User: The target is ribonucleoside-diphosphate reductase from a marine sediment metagenome, possibly just one domain.

Target sequence: MASKTVRPKVTTGSTIRKVTGCGKLYVTVNRDNNGRNPIEVLARLGKAGGCTHCQNEALTRAITMGLKYGAPAQEFVDELIGLQCPSPSMWPEAERTLSCPDAIAQALKECMNEDNKV

Starting antibody Fv, numbered sequentially along each chain: VH: EVQLQESGPGLVKPSETLSLTCTVSGDSISLYNPNWIRQPPGRALEWMGYIDTLGGTAYSLSLRSRITISRDTSKNQYSLRLSSVTAADTAMYYCALRDRQMQAFDYWGQGTTVTVSS VL: DIVLTQSPSSLSASVGDRVTITCRASESLYDGIVNDLHWFQQKPGKAPKLLIYLNSNLFSGVPSRFSGSGSGTDFTLTISSLQPEDFATYYCQQTHGYPWTFGQGTKLEIK

Predicted complex (target, then binder):
Amino acid sequence: MASKTVRPKVTTGSTIRKVTGCGKLYVTVNRDNNGRNPIEVLARLGKAGGCTHCQNEALTRAITMGLKYGAPAQEFVDELIGLQCPSPSMWPEAERTLSCPDAIAQALKECMNEDNKV
Amino acid sequence: EVQLQESGPGLVKPSETLSLTCTVSGDSISLYNPNWIRQPPGRALEWMGYIDTLGGTAYSLSLRSRITISRDTSKNQYSLRLSSVTAADTAMYYCALRDRQMQAFDYWGQGTTVTVSS
Amino acid sequence: DIVLTQSPSSLSASVGDRVTITCRASESLYDGIVNDLHWFQQKPGKAPKLLIYLNSNLFSGVPSRFSGSGSGTDFTLTISSLQPEDFATYYCQQTHGYPWTFGQGTKLEIK
Repeated sequence: MASKTVRPKVTTGSTIRKVTGCGKLYVTVNRDNNGRNPIEVLARLGKAGGCTHCQNEALTRAITMGLKYGAPAQEFVDELIGLQCPSPSMWPEAERTLSCPDAIAQALKECMNEDNKV
Repeated sequence: EVQLQESGPGLVKPSETLSLTCTVSGDSISLYNPNWIRQPPGRALEWMGYIDTLGGTAYSLSLRSRITISRDTSKNQYSLRLSSVTAADTAMYYCALRDRQMQAFDYWGQGTTVTVSS
Repeated sequence: DIVLTQSPSSLSASVGDRVTITCRASESLYDGIVNDLHWFQQKPGKAPKLLIYLNSNLFSGVPSRFSGSGSGTDFTLTISSLQPEDFATYYCQQTHGYPWTFGQGTKLEIK
């Protein structure tokens, strides 16, 4: 039975803004006590109400649970990157995302690239 | 300490391509969104474009047909190419790094003057 | 494009004065979580320096006499007690919508 990673009292992480068709999504990725591995993903959508907030919260809680049980973060990136909703952002290629799940995947990927620095 | 330095020709003939390089030291450019910003003599600052941490670009609409921003993370450099220049492109050119969390340009180069003249 | 209009375009003040500079945006810069407006200081011949990010956050190393306030379309930079090194041009800048834009600047001169 895999053991769950304990969430640290003081987390280290970063918040990245992404643009979605529903508004600006602020994705926070927190790391474990060693500052190495993502263990928690949070997302807050600035403008949308109702079910969008709930679904983003549910998605990020599920990702966080998987990360805390040792699931590789890249697996979540692979499953979510490029998912498209019916009304994607009209922004230029930079910061543009195809959906809230895509935005979360892109933010997670960016944080993993930071971890791979020499 | 992060430092940026612009380099390139200070004089460019009309209709030719302006080409500048920004060399970054003290941190990896992959942690930032590199930007180019210019300031015509006695005028306000003008954002030109950027490249994000995933390699996507965004350009000012007025420059979109003539501008290319690229990066070389192995050399910790990024570059600007602006084609078909006119006297209106005479300006001080700055490279600047945008922090993904602050959304603001926290590090700037000293700037380099480019004059477009026959 | 989001237009940022600064007021005044220039002003003269004495050391020790309280100075306020305003920035009015052509549309709200509030995205539901933050106001995407920043303030910069630029001295002649020098690159701009970040003072305030996301309206009200003081950038590291910036003296506490600088502060930002406002919301939505109306923003204010305040210098509580003007110092000799504060004579410069001040710009607001938004990262709410493309293209990102700067205000026209406010020149602060010694009286």

Model: All structures and binding effects here are a prediction model's informed guesses, not measurements.

User: Light-chain Y98 in CDR-L3 rests against target W91 and P92. Does the Y98->A mutant retain less affinity than the starting design?

Model: Yes, far less is predicted, and no reliable pose emerges. Alanine probably leaves a gap where the aromatic ring meets this nonpolar patch. The start remains the working design.

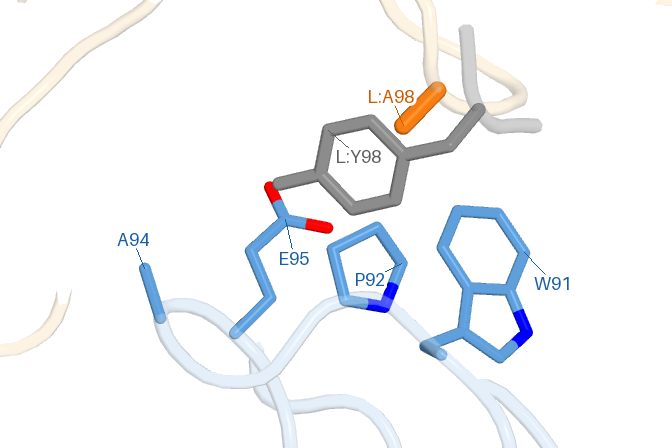
Light-chain Y98->A beside target W91, P92, A94 and E95, with the old side chain gray, the new one orange and target residues blue. Each close-up shows one of several predicted models, with close polar atoms joined by dashes; the text goes by what most predictions agree on, which may be fewer bonds.

User: Heavy-chain S28 has no steady contact, light-chain I33 touches target Y26, R44 and G46, and light-chain D36 forms a salt bridge with target R17. Is heavy-chain S28->W + light-chain I33->K + light-chain D36->Y an improvement?

Model: No, it is a large predicted step backward, without a trustworthy pose, and is dropped. Placing lysine near target R44 and removing the salt bridge could both hurt, but neither is tested alone.

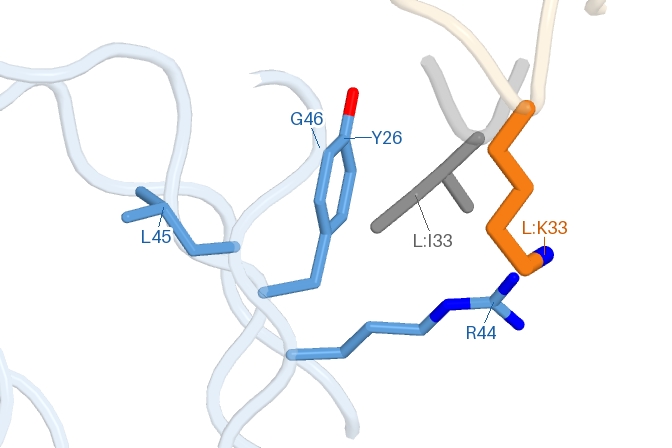
Light-chain I33->K, overlaid on the earlier pose, near target Y26, R44 and G46.

User: Heavy-chain D52 in CDR-H2 touches target A94 and hydrogen-bonds to the backbone of target E95. Would I regret ordering D52->S?

Model: No, predicted binding improves, making this the working design. Serine only grazes target A94. Heavy-chain T57 gains a hydrogen bond to target E93, while heavy-chain R98 loses its salt bridge to target E95. Removing a negative charge beside this acidic loop probably helps.

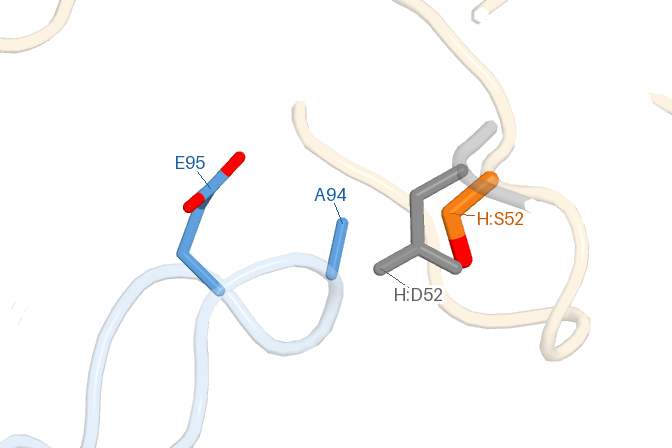
Heavy-chain D52->S beside target A94 and E95.

User: Heavy-chain Y50 touches target A94 and hydrogen-bonds to E95; heavy-chain T57 bonds to target E93 and, backbone to backbone, A94. Does Y50->K + T57->N damage the interface?

Model: Yes, predicted binding suffers badly and the pose is uncertain, so both are discarded. Lysine's charge might seem to suit the loop, but it may be a poor replacement for the ring's packing.

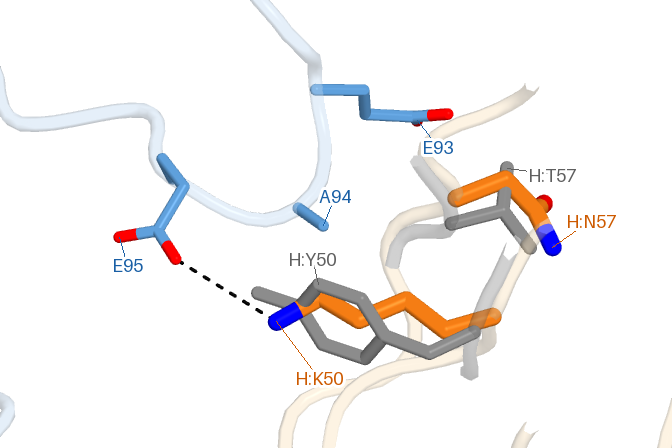
Heavy-chain Y50->K + T57->N near target E93, A94 and E95.

User: Heavy-chain T57 still has those bonds, and heavy-chain Q103 in CDR-H3 touches and hydrogen-bonds to target R17. Does T57->L + Q103->L retain less affinity?

Model: No, it is predicted to hold more, and both are kept. Heavy-chain L57 pairs its backbone with target E93 and A94, which needs no polar side chain. Heavy-chain L103 lies against target R17, plausibly suiting arginine's nonpolar stem. Either could carry the gain.

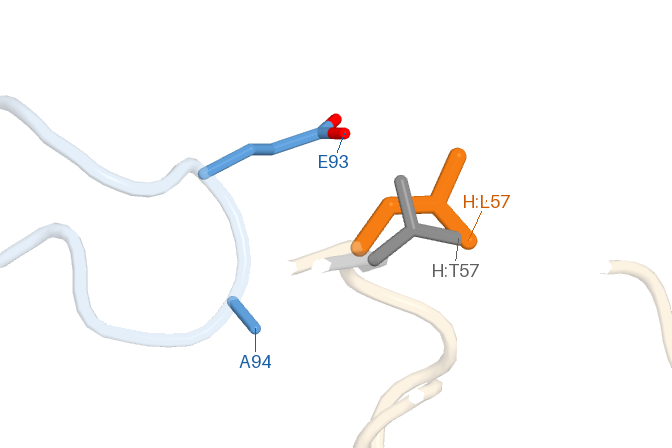
Heavy-chain T57->L beside target E93 and A94.

User: Heavy-chain S52 grazes target A94, and heavy-chain L54 touches target E110. Does S52->R + L54->I improve on the working design?

Model: No, the prediction is a step backward, so neither stays. The arginine forms salt bridges with target E95 and E110 and touches A94 and the R17 backbone, while the isoleucine meets target Q106, K109 and E110. However, the arginine sits near positive target K18, heavy-chain R100 loses its bridge to target E110, and light-chain H96 loses a bond to target K24. Those costs may outweigh the additions.

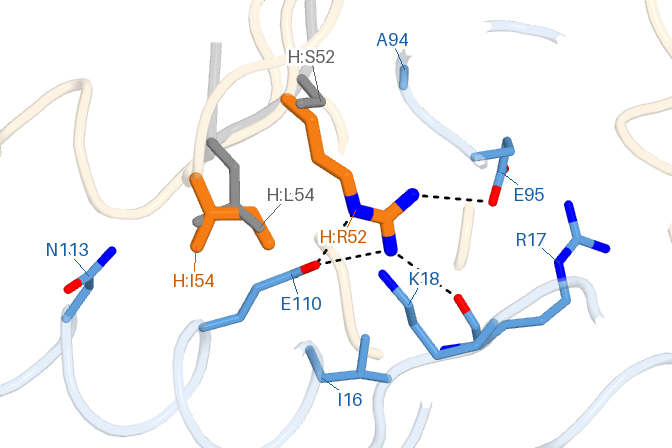
Heavy-chain S52->R + L54->I among target R17, K18, A94, E95 and E110.

User: Heavy-chain Y50 contacts target A94 and E95, and heavy-chain L103 touches target R17. Is Y50->V + L103->W an order I'd regret?

Model: Probably; predicted binding gets much worse, and the mutant is dropped. Valine barely reaches target A94 and cannot bond to E95, while tryptophan finds no steady contact. Weakening two contact points at once likely explains it.

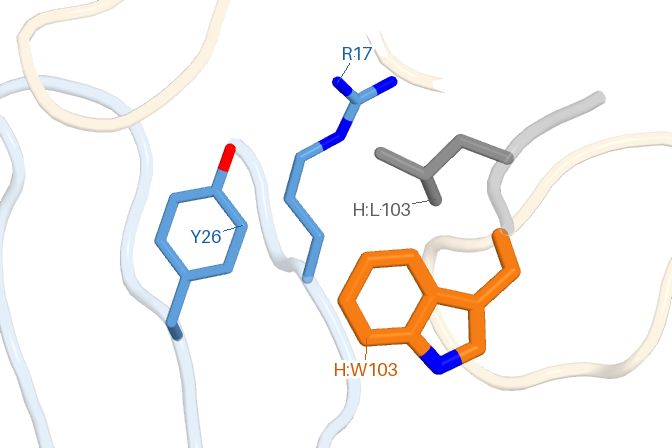
Heavy-chain L103->W near target R17 and Y26.

User: Heavy-chain D106 has no steady contact, and light-chain T95 bonds to target R17 through its backbone. Does heavy-chain D106->V + light-chain T95->W harm the interface?

Model: No, modelled binding benefits, and both carry forward. The valine makes no steady contact, and the tryptophan keeps the backbone bond. Heavy-chain L31 and L54 gain contacts along the target's helix, while light-chain Y98 loses touch with target E95. The effect may be indirect, as the substituted residues' own contacts don't explain it.

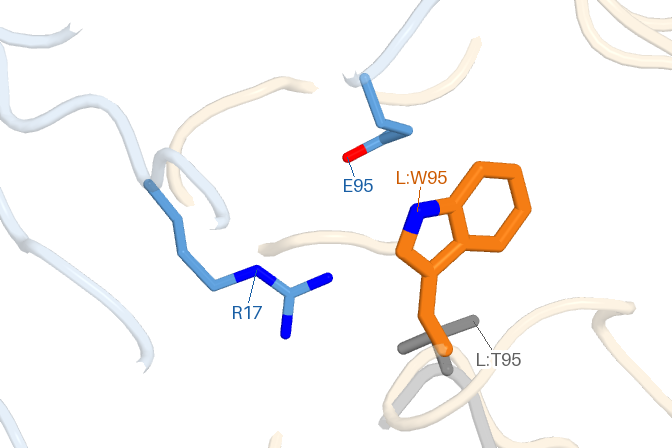
Light-chain T95->W near target R17 and E95.

User: Heavy-chain S28 grazes target K117, and heavy-chain L54 touches target Q106, K109 and E110. Light-chain D31 touches target K24 and Y26, hydrogen-bonding to the latter. Is affinity lower with heavy-chain S28->Q + heavy-chain L54->I + light-chain D31->L?

Model: Yes, it is predicted to be much lower, with no dependable pose, so the working design stands. Leucine can neither bond to target Y26 nor complement the charge of K24, though the other substitutions may share the blame.

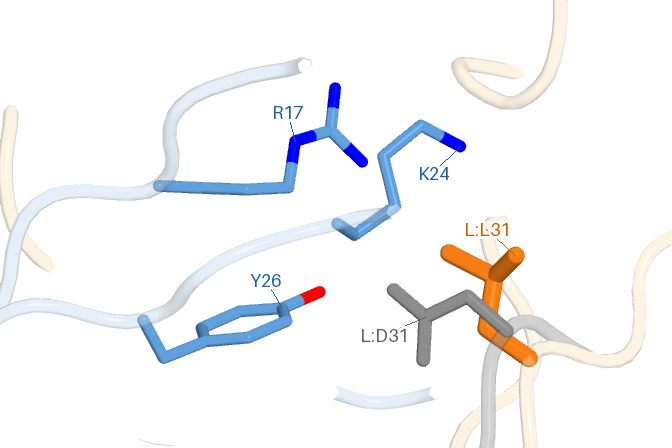
Light-chain D31->L, overlaid on the earlier pose, near target R17, K24 and Y26.

User: Heavy-chain P34 has no steady contact, and heavy-chain R100 forms salt bridges with target E110 and E114. Is P34->N + R100->I an improvement?

Model: Yes, a predicted improvement, and it becomes the working design. The asparagine makes no steady contact, while the isoleucine settles against target I16 and E110. Heavy-chain Q101 gains a bond to target E114, and heavy-chain D27 a salt bridge to target K117. Nonpolar packing may be worth more than the lost bridges, although the asparagine could also reshape CDR-H1.

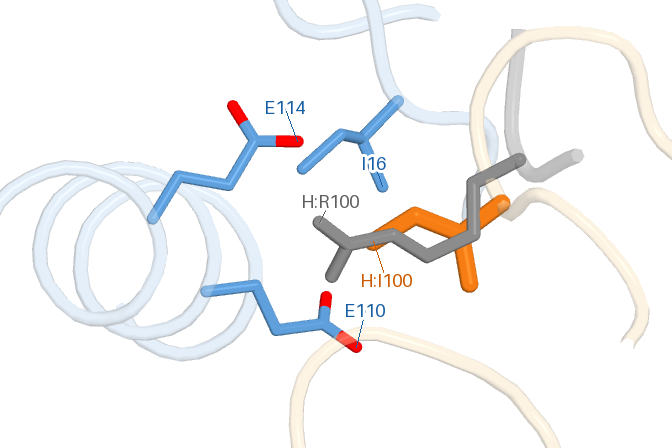
Heavy-chain R100->I among target I16, E110 and E114.

User: Heavy-chain G26 and N33 have no steady contacts, and heavy-chain L54 lies against target Q106, K109 and E110. Would I regret G26->A + N33->D + L54->W?

Model: No, computed binding improves, and all three stay. Tryptophan keeps leucine's contacts, reaches target I81 and hydrogen-bonds to target E110. Its broad ring and NH plausibly suit this mixed surface, though its contribution isn't isolated. The alanine grazes target V118, and the aspartate has no steady contact. Heavy-chain D27 trades its salt bridge for contact with target K117 and V118.

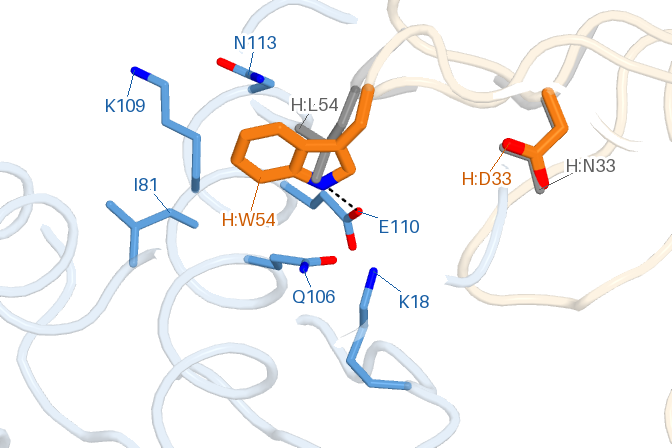
Heavy-chain L54->W + N33->D near target I81, Q106, K109 and E110.

User: Heavy-chain L31 touches target N113, N116 and K117, and heavy-chain G56 grazes target E93 and A94. Does L31->F + G56->Y damage the interface?

Model: Yes, predicted binding suffers greatly, and neither is kept. Phenylalanine touches the same residues as leucine, and tyrosine meets target E93. However, heavy-chain L57 loses a bond to target E93, and heavy-chain Q101 loses one to the target's T15 backbone. The added bulk may displace the loops.

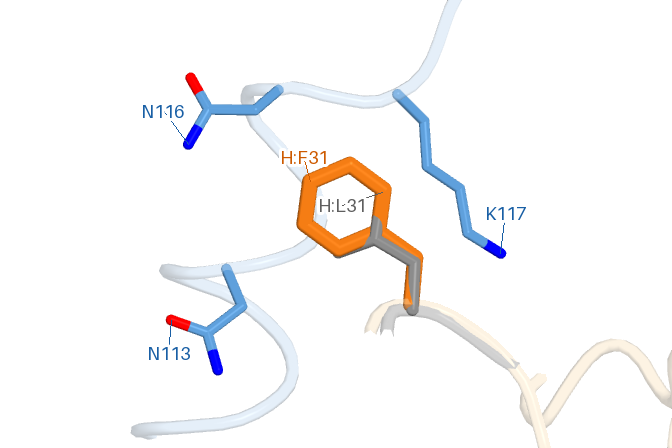
Heavy-chain L31->F beside target N113, N116 and K117.

User: Heavy-chain L31 has those same contacts, and heavy-chain Y50 still meets target A94 and E95. Does L31->E + Y50->F retain less affinity?

Model: Yes, far less in the prediction, so it is set aside. Glutamate touches target E114 instead, and heavy-chain D27 and Y32 lose contacts with target V118 and K117, respectively. Phenylalanine still touches target A94 but lacks the hydroxyl that bonds to E95. Both an acid beside an acid and the missing bond could contribute.

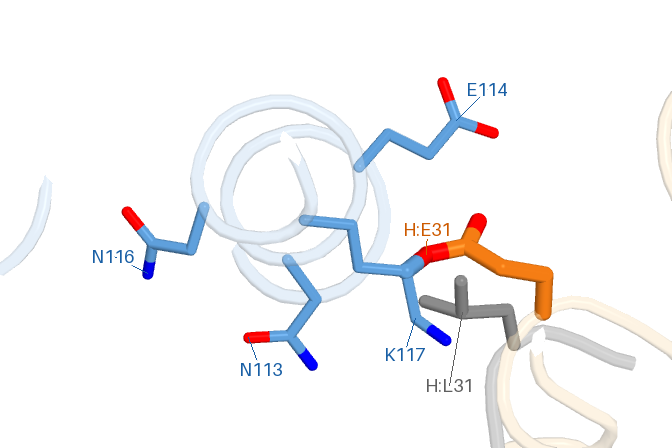
Heavy-chain L31->E near target N113, E114, N116 and K117.

User: Heavy-chain Y50 contacts target A94 and E95, heavy-chain L57 bonds through its backbone to target E93 and A94, and light-chain D31 contacts target K24 and Y26. Is heavy-chain Y50->E + heavy-chain L57->S + light-chain D31->E an improvement?

Model: No, it is a predicted step backward and isn't adopted. Serine preserves the backbone bonds. Heavy-chain E50 touches target A94 but sits near the like charge of E95, and light-chain E31 touches target K24 and K47 but loses Y26. Repulsion and lost hydrogen bonds are plausible causes.

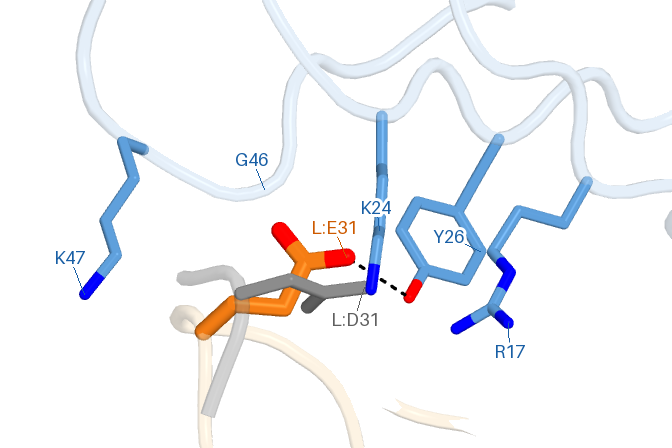
Light-chain D31->E near target K24, Y26 and K47.

User: Which design is best overall, and what does this target want?

Model: The best carries heavy-chain G26->A + N33->D + P34->N + D52->S + L54->W + T57->L + R100->I + Q103->L + D106->V and light-chain T95->W. It is predicted to bind far better than the start, with a confidently modelled interface.

Final sequence: VH: EVQLQESGPGLVKPSETLSLTCTVSADSISLYDNNWIRQPPGRALEWMGYISTWGGLAYSLSLRSRITISRDTSKNQYSLRLSSVTAADTAMYYCALRDIQMLAFVYWGQGTTVTVSS VL: DIVLTQSPSSLSASVGDRVTITCRASESLYDGIVNDLHWFQQKPGKAPKLLIYLNSNLFSGVPSRFSGSGSGTDFTLTISSLQPEDFATYYCQQWHGYPWTFGQGTKLEIK

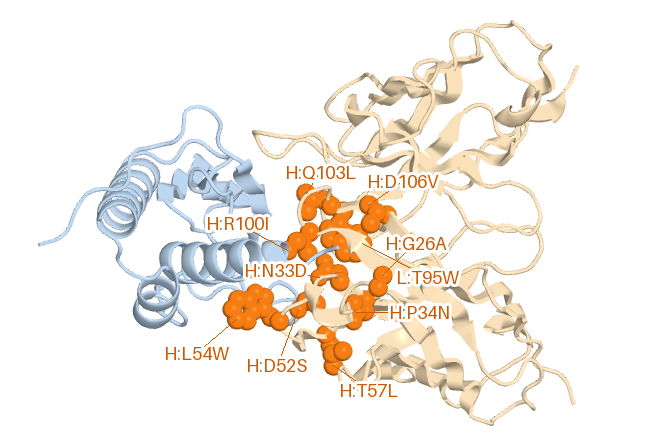
The final complex, with the target pale blue, the binder pale orange and side chains that differ from the start as orange spheres.

At the target's W91–E95 stretch, the predictions favor tyrosine at light-chain 98 and a small, neutral residue at heavy-chain 52, the only preferences tested singly. They also favor backbone pairing at heavy-chain 57 and tyrosine at heavy-chain 50, where every mutant lacking it fares worse.

Along the target's helix, they favor heavy-chain W54, L31 and I100, the last also reaching target I16. On the target's strands, they favor heavy-chain L103 and light-chain D36 at R17, and light-chain D31 and I33 at Y26.

They argue against acids facing target E95 or E114, extra positive charge near target K18 or R44, and added bulk at heavy-chain 31, 56 or 103, though most of these cautions rest on combined substitutions.